# Redesigning a minibinder for a bacterial HD/PDEase domain-containing protein

Target sequence: MNDLEALKNLVLAPYIIKATALIAVDRKVGGNQFRHSFSTLGILLDYKFFNDSILLKASLLHDFLEDLPDADVDEIRWIDHESKQVVELVLEVTKRKDETKSQYLERVLNSGSRNALILKCADRISNLTDLHRDTHTEQKISDYLDQTEKYVIPMAQKVNKDMVIELTDLVAKRREISKMMEDDKSGEKGHRNTI

Starting binder sequence: SRDPPLALVSFISPSKVQPIADVLEDAGIEVDEDENNPLVALDRDNGITVFIVNLPSEDGDDAYFLVLFRSSRRSPLADEIVDEIEEIVESDD

Here is the predicted structure of the unmutated complex.
Amino acid sequence: MNDLEALKNLVLAPYIIKATALIAVDRKVGGNQFRHSFSTLGILLDYKFFNDSILLKASLLHDFLEDLPDADVDEIRWIDHESKQVVELVLEVTKRKDETKSQYLERVLNSGSRNALILKCADRISNLTDLHRDTHTEQKISDYLDQTEKYVIPMAQKVNKDMVIELTDLVAKRREISKMMEDDKSGEKGHRNTI
Amino acid sequence: SRDPPLALVSFISPSKVQPIADVLEDAGIEVDEDENNPLVALDRDNGITVFIVNLPSEDGDDAYFLVLFRSSRRSPLADEIVDEIEEIVESDD
């Protein structure tokens, strides 16, 4: 199926409707989690995943269960004929309450499906792109970059070489900015990116 | 360095579908439609993907929703298309 035909067969409307619940979830960098979900989707399209409808649908809901603690999985399980597989993918990339962040990332890296790895990489690329607007401490930013190198770049190595290149470049660029801020005598704390 | 990919999303009136289609077709981009998507367009070479989607609303009225993506691999054509579509979206009916 050519790429335009795949996009014509992609029925996003019910997933967009469910994702509107995220409009109320603000981001520290500005905007909301609903608009952020489209950034993740756009990255997947930029990497030409036009034919993976489950992946594209999951990207819109990938934060749904994490950001909406009262949300019922059954709200998204019965949307259409693919939504059970979409829910399975969303659950793979949702941190569980009994996991540390490191345990979560290790689980995705070691046990995640191919689509879970791709989705997590796209989510990380989205967040790294906005990291310069984040107000978190330089230590928290450094930890986020370390986590990316330790867990997310290896995820990309399993699934997509172009994502490896982009993640590596984004990490290196942010570390260069942090180094320049440390050398700058004129500053308070440096400007911060999102996490 | 690369710019981040652009994701422009907006509720739009149905009257804006044809002007948006005209911008894309004037740029040489094939525009199509189906039962669920009043507009679908893809230009892989210039990194443009466009949906206009029909959303049922809670009020019972349907709403059209624009989703426009521009690739991080910029092109002057893609930038012009984004600017023209943004003007249409922001225009008064």
């Amino acid at each position: 199926m050519n790429d335009l035909e795949a996009l014509k067969n992609l029925v996003l409307a019910p997933y967009i409707i469910k994702a509107t619940a995220l409009i109320a979830v603000d981001r520290k960098v500005g905007g909301n989690q609903f608009r952020h979900s489209f950034s993740t989707l756009g990255i997947l399209l930029d990497y030409k995943f036009f034919n993976d409808s489950i992946l594209l649908k999951a990207s819109l809901l990938h934060d749904f269960l994490e950001d909406l603690p009262d949300a019922d999985v059954d709200e998204i399980r019965w949307i259409d004929h693919e939504s059970k597989q979409v829910v399975e993918l969303v659950l793979e990339v949702t941190k569980r309450k009994d996991e540390t962040k490191s345990q979560y990332l290790e689980r995705v890296l070691n046990s995640g499906s191919r689509n879970a790895l791709i989705l997590k990489c796209a989510d990380r690329i989205s967040n790294l792109t906005d990291l310069h607007r984040d107000t978190h401490t330089e230590q928290k930013i450094s930890d986020y970059l370390d986590q990316t190198e330790k867990y997310v770049i290896p995820m990309a190595q399993k699934v997509n070489k172009d994502m490896v290149i982009e993640l590596t470049d984004l990490v290196a660029k942010r570390r260069e900015i942090s180094k320049m801020m440390e050398d700058d005598k004129s500053g308070e704390k440096g400007h911060r990116n999102t996490i | 360095s690369r710019d981040p990919p652009l994701a422009l999303v907006s509720f739009i009136s149905p009257s804006k579908v044809q002007p948006i289609a005209d911008v894309l077709e004037d740029a040489g981009i094939e525009v199509d439609e189906d039962e669920n998507n009043p507009l679908v367009a893809l230009d892989r070479d210039n990194g443009i993907t466009v949906f206009i989607v029909n959303l049922p609303s809670e009020d019972g009225d349907d709403a059209y929703f624009l989703v426009l993506f521009r690739s991080s691999r910029r092109s002057p054509l893609a930038d012009e298309i984004v600017d023209e579509i943004e003007e249409i979206v922001e225009s008064d009916d």

All structures and outcomes here come from computer prediction, with nothing measured at the bench.

## Candidate 1: F51Y+F65Y

Q: Compared with the reference (the best design so far, initially the starting binder), what does F51Y+F65Y do to predicted affinity?

A: It lowers it, so the reference stays. Both changes add hydroxyls to strand residues facing hydrophobic target surface. Binder Y51 still rests on target L7 and L12 and adds a hydrogen bond to the L7 backbone. Binder Y65 keeps target F34 and F38 but leaves I16, which binder V53 picks up. Burying polar groups may cost more than the new bond repays.

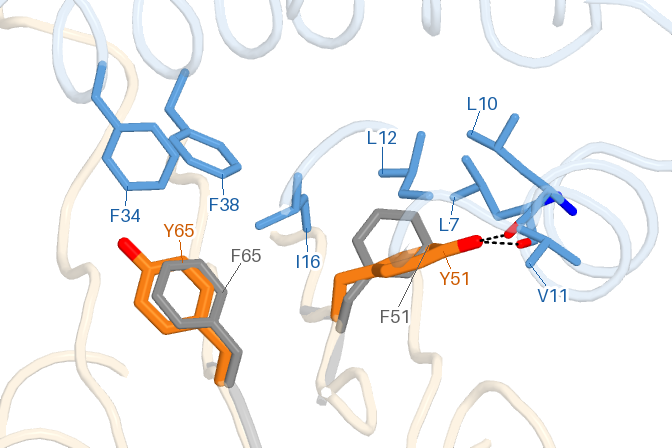
F51Y+F65Y near target L7, L12, I16, F34 and F38, with old side chains gray, new ones orange and target residues blue. Throughout, dashed lines are the polar contacts of just the one model drawn; the description keeps to bonds found in a majority of the models.

## Candidate 2: A7L+A41Y

Q: Is the A7L+A41Y variant expected to gain or lose affinity?

A: It loses a great deal in the prediction and is dropped. In the reference, binder A7 on the first strand sits against target F38, while A41 on the second only grazes target L4. The variant has no reliably placed complex to inspect, but either larger side chain could crowd the interface or the binder's own fold.

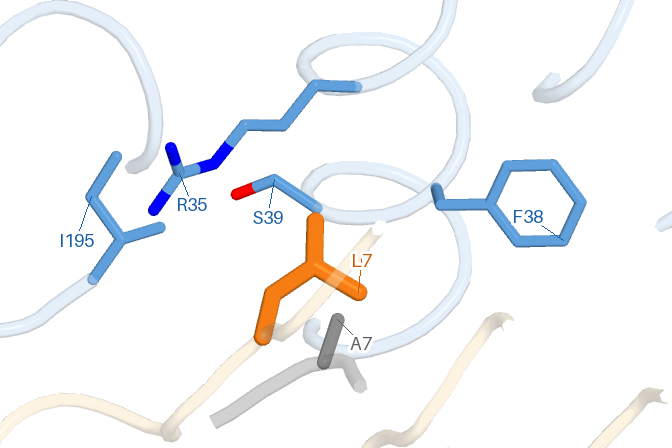
A7L beside target R35, F38 and S39.

## Candidate 3: F51Y+F69L

Q: What happens to computed affinity when F51Y+F69L is introduced?

A: It falls, and neither change is kept. Binder Y51 again bonds to the target L7 backbone. On the fourth strand, binder F69 spans target F38, L41, G42 and L45, whereas leucine reaches only L41 and G42. A broad ring probably covers this helical surface better, though F51Y may share the blame.

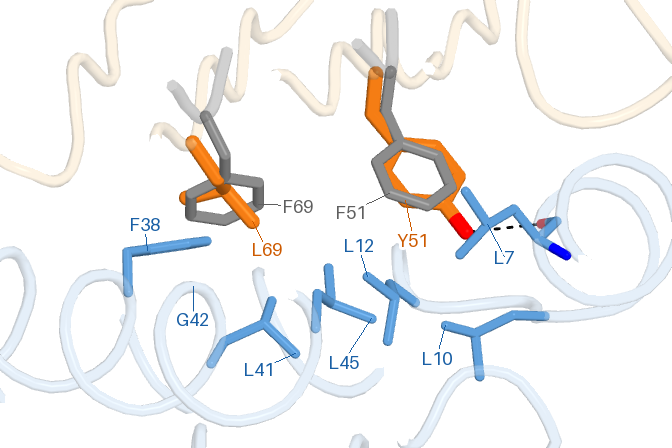
F51Y+F69L with target L7, L12, F38, L41, G42 and L45.

## Candidate 4: N37L+L42K

Q: Is N37L+L42K predicted to harm or help the complex?

A: It harms it, and the reference stands. In a binder loop, L37 settles against target K8, which asparagine only brushed. On the second strand, however, binder L42 nestles among target D3, L4, L7 and F50, and lysine loses L4 and F50. A charge likely suits this largely greasy site poorly.

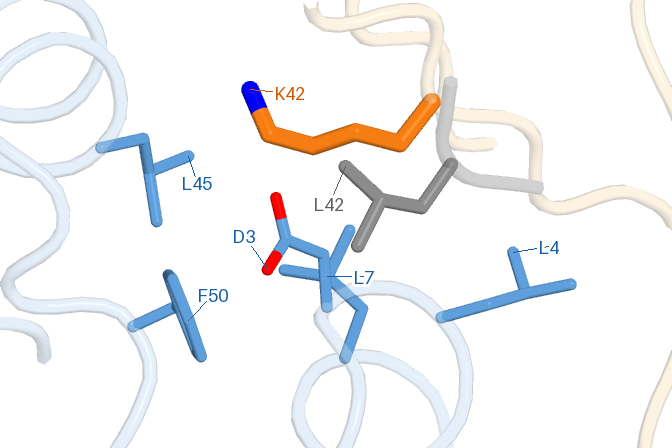
L42K among target D3, L4, L7 and F50.

## Candidate 5: D32N+V40T

Q: With D32N+V40T, does the modelled binder become less sticky toward the target?

A: No, it is about equally sticky, and the reference is retained. Binder loop residue 32 gives up its salt bridge to target K8 but still touches it. On the second strand, binder T40, shaped much like valine, stays against target L7 and K8. The salt bridge appears dispensable.

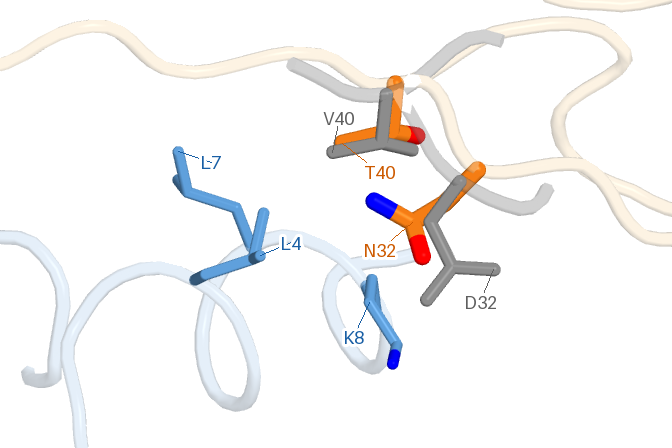
D32N+V40T near target L4, L7 and K8.

## Candidate 6: F51Y+F65V

Q: What does F51Y+F65V do to predicted affinity?

A: It lowers it, so the pair is set aside. Binder Y51 repeats its backbone bond, but V65 hardly reaches target I16 and leaves F34 and F38. Binder V9 and V53 pick up target F34 and I16, apparently without making up for the ring. F51Y has yet to appear in a successful pairing, though its own effect is not isolated.

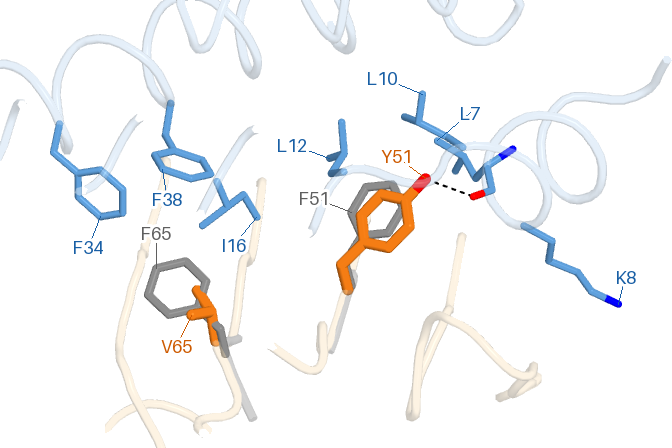
F51Y+F65V with target L7, L12, I16, F34 and F38.

## Candidate 7: A41P+F69Y

Q: Does the A41P+F69Y variant gain or lose computed affinity?

A: It loses heavily and is discarded. Binder Y69 preserves the phenylalanine's contacts and adds a hydrogen bond to the target F38 backbone. Binder P41 makes no lasting contact, while binder F51 slips off target L7, and binder L55 off target A13. Proline lacks the backbone NH used in strand pairing, so it may distort the sheet.

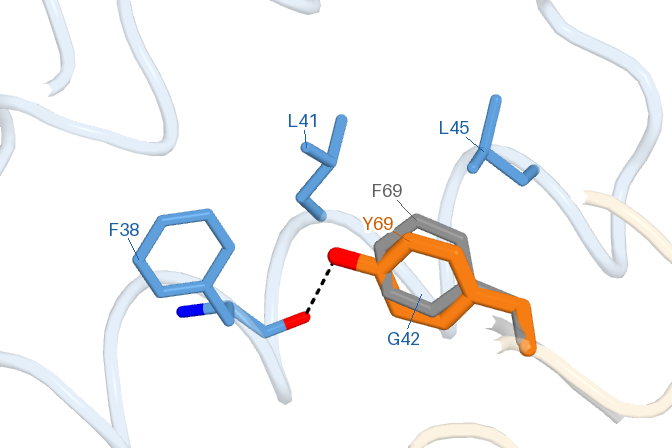
F69Y against target F38, L41, G42 and L45.

## Candidate 8: R44E+S72T

Q: What happens to expected affinity when R44E+S72T enters the binder?

A: It holds about steady, leaving the reference in place. Binder R44, in a loop, forms a salt bridge with target D3 but lies near the like-charged target K48. Glutamate reverses this, pairing with K48 while sitting near D3, so the effects plausibly cancel. In another loop, binder T72 preserves serine's hydrogen bond to target D46.

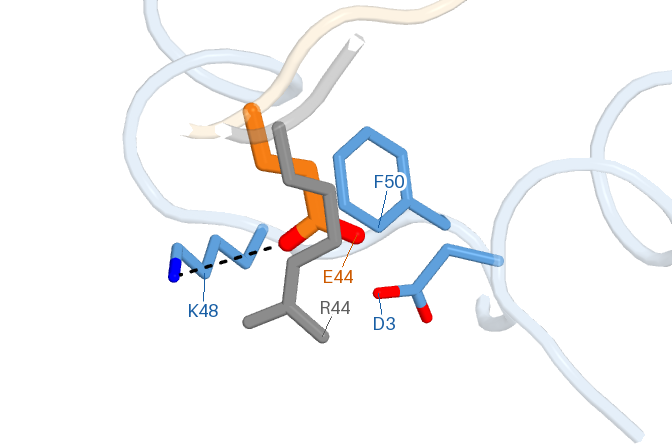
R44E near target D3, K48 and F50.

## Candidate 9: A41M+F65Y

Q: In the prediction, is A41M+F65Y harmful or helpful?

A: Very harmful, so it is not adopted. Binder M41 finds no stable target partner, Y65 only skims target F34 and F38, and binder L55 loses target I16. The drop exceeds that of F51Y+F65Y, casting suspicion on bulk at position 41.

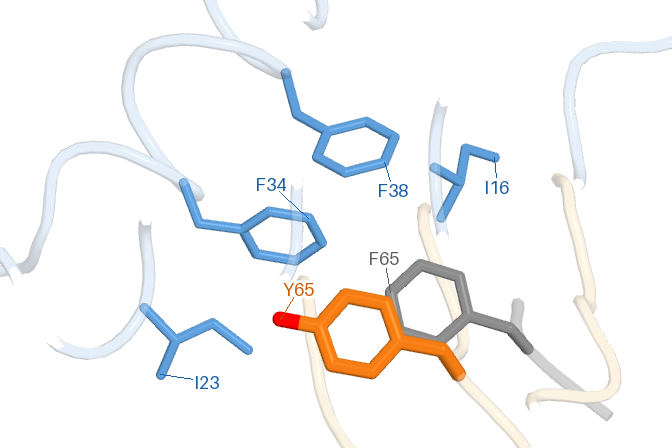
F65Y near target I16, F34 and F38.

## Candidate 10: V9T+F65A

Q: Does V9T+F65A make the binder less sticky in the model?

A: Yes, far less, and the reference remains. On the first strand, binder T9 keeps target F38 but loses valine's packing and backbone hydrogen bond with target R35. Binder A65 no longer holds target I16, F34 or F38. Both changes remove hydrophobic surface from the same patch, which probably explains the large loss.

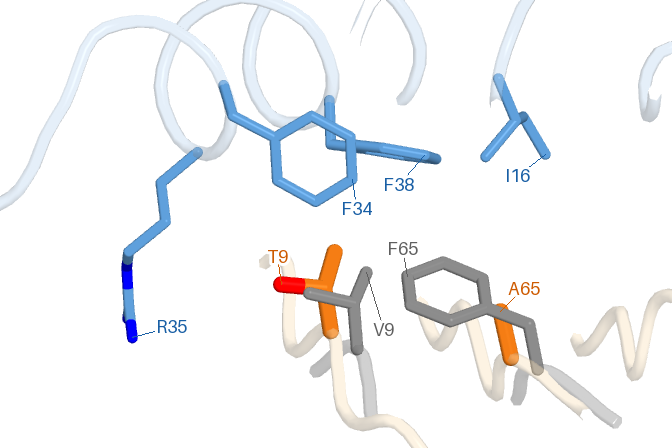
V9T+F65A facing target I16, F34, R35 and F38.

## Candidate 11: A7G+N36F

Q: What does A7G+N36F do to computed affinity?

A: It leaves it essentially unchanged, and neither change is carried forward. Binder G7 gives up alanine's contact with target F38, seemingly a minor one. Binder F36, in a loop, leans on target V11 just as asparagine does, so its ring finds no additional partner.

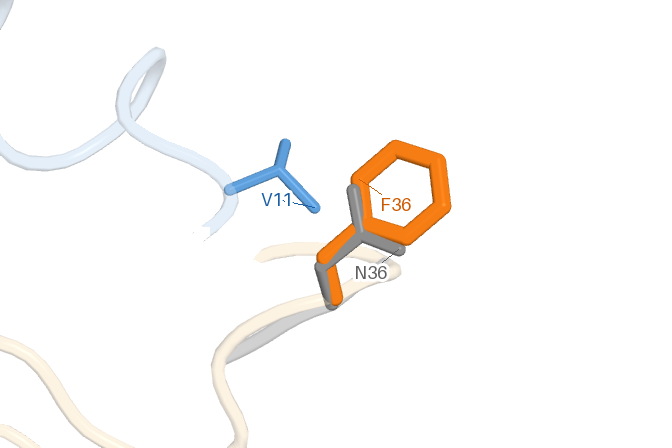
N36F beside target V11.

## Candidate 12: P5E+A41L

Q: Is the P5E+A41L variant predicted to gain or lose affinity?

A: It loses sharply and is rejected. No trustworthy arrangement of the complex emerges, so contacts cannot explain the loss. Binder loop residue P5 ordinarily rests on target I43, a poor neighbour for a charge, and leucine again enlarges binder position 41. Either could be responsible.

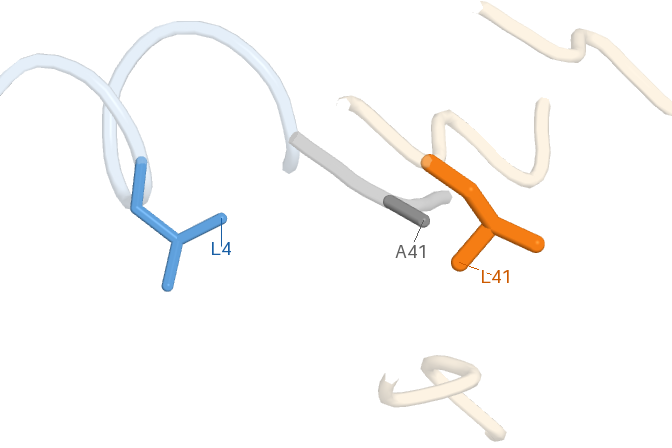
A41L near target L4.

## Candidate 13: A41I+V67R

Q: What happens to modelled affinity with A41I+V67R?

A: It falls steeply, and the reference is kept. The binder's placement is again too uncertain to read. Binder V67, on the fourth strand, lies against target F38, so arginine would bring a long, charged chain into a hydrophobic patch. Isoleucine also adds bulk at binder position 41.

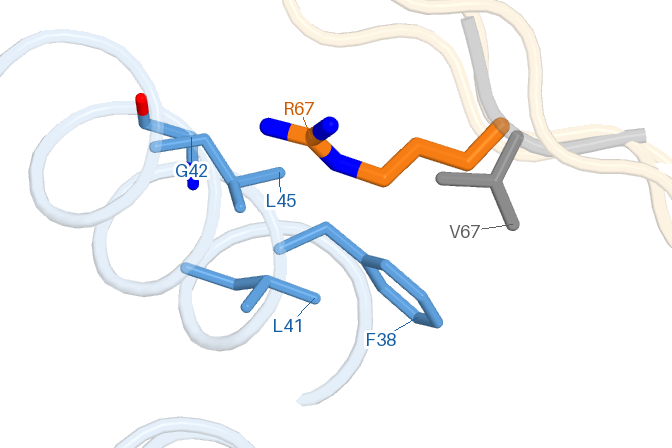
V67R, laid onto the reference's pose, with target F38, L41, G42 and L45.

## Candidate 14: D34S+P56K

Q: Is D34S+P56K expected to be harmful or helpful to the complex?

A: Helpful, and this candidate becomes the reference. Binder D34, in a loop, scarcely meets target K8, whereas serine lies against it and hydrogen-bonds to its backbone. Binder K56, in another loop, drops proline's contact with target I17, which also vanishes in several neutral candidates. Binder V40 and V53 gain target L4 and I16, while binder L42 loses L4. The serine's bond is a plausible source of the gain, but neither change is tested alone.

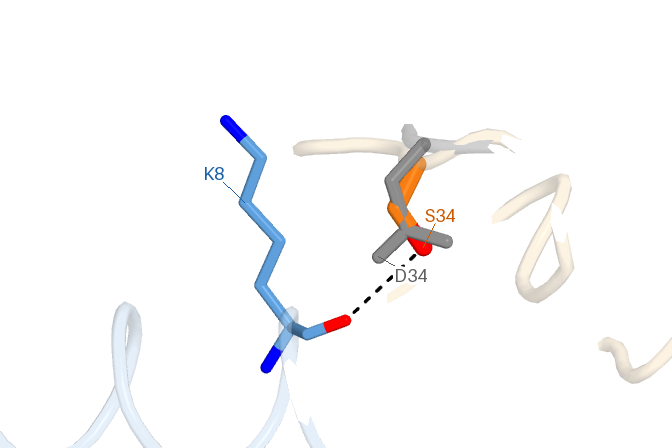
D34S beside target K8.

## Candidate 15: D3M+F69Y

Q: With D3M+F69Y, is the binder predicted to become less sticky?

A: No, it is about as sticky as the new reference, which stays. Binder loop residue 3 trades a salt bridge with target R133 for a glancing contact with target T129. Binder Y69 bonds to the target F38 backbone and stays on L41, G42 and L45, but no longer packs against F38. Tyrosine seems tolerated here, pointing toward the proline as the trouble in A41P+F69Y.

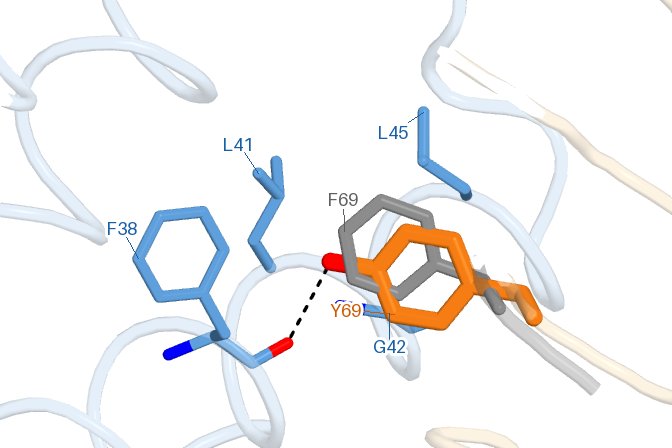
F69Y with target F38, L41, G42 and L45.

## Candidate 16: D32A+A41G

Q: What does D32A+A41G do to predicted affinity?

A: It raises it, and both changes join the reference. Binder A32 loses the salt bridge to target K8 but escapes the like charge of target E5, and packs against L4 and K8. Binder G41 still only grazes target L4. Farther away, binder R2 gains a salt bridge to target D46 and packing on I125 and T129, while binder A7 and V9 leave target F38. Smaller side chains may let the binder settle differently, though the credit cannot be divided.

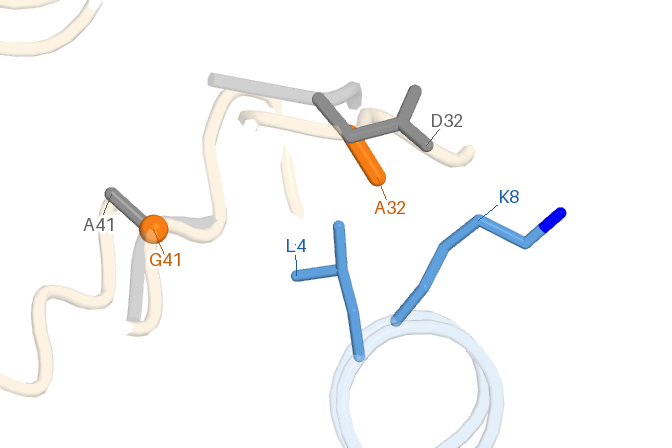
D32A+A41G near target L4 and K8.

## Candidate 17: N36D+S91A

Q: Does the N36D+S91A variant gain or lose expected affinity?

A: Neither; the prediction is about level, so the reference stands. Binder D36 touches target V11 as asparagine and phenylalanine do, suggesting a permissive position. Binder residue 91, in the tail, has no persistent target contact before or after.

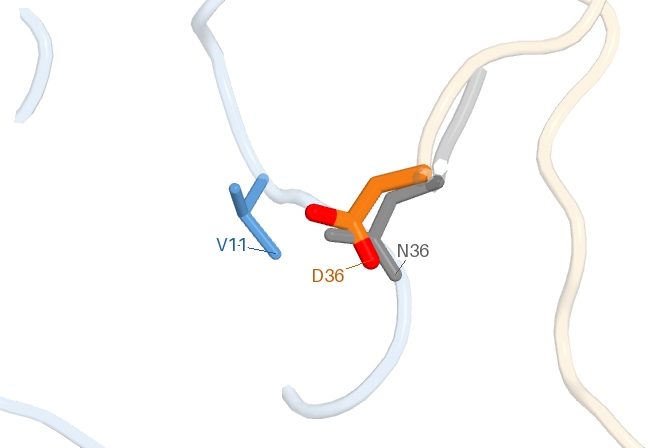
N36D beside target V11.

## What the target wants from a binder

The best design is candidate 16, carrying D32A+D34S+A41G+P56K. It is predicted to bind better than the starting binder, with a confidently modelled interface.

Final binder sequence: SRDPPLALVSFISPSKVQPIADVLEDAGIEVAESENNPLVGLDRDNGITVFIVNLKSEDGDDAYFLVLFRSSRRSPLADEIVDEIEEIVESDD

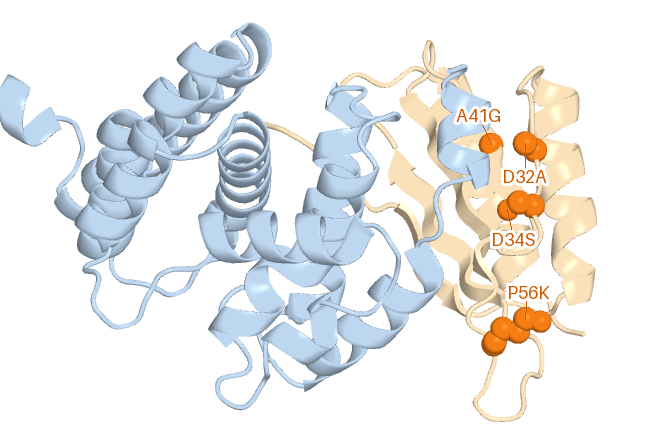
The whole final complex, with the target pale blue, the binder pale orange and side chains that differ from the start as orange spheres.

The predictions favor a hydrophobic sheet laid across the target's helices. Binder F65, V67 and F69 surround target F38, while V40, L42, F51, V53 and L55 cover the surface running from target L4 to I17. Phenylalanine is favored at binder positions 51 and 65, an aromatic ring at 69, and nonpolar side chains at 42 and 67.

At the rim, the predictions favor alanine at binder position 32 and serine at 34, both beside target K8. Binder R2 and S71 supply polar links to target D46, although neither is varied. Binder position 44 appears to accept either charge, and 36 takes quite different side chains.

Binder position 41 should stay small, as alanine or glycine. Every candidate with a larger residue or proline there fares far worse in the predictions despite the position's slight target contact, perhaps because the binder's own structure suffers. The other things to avoid are charges in the hydrophobic patches and smaller replacements for the central rings. Since all changes come in pairs, these preferences for single positions remain inferences.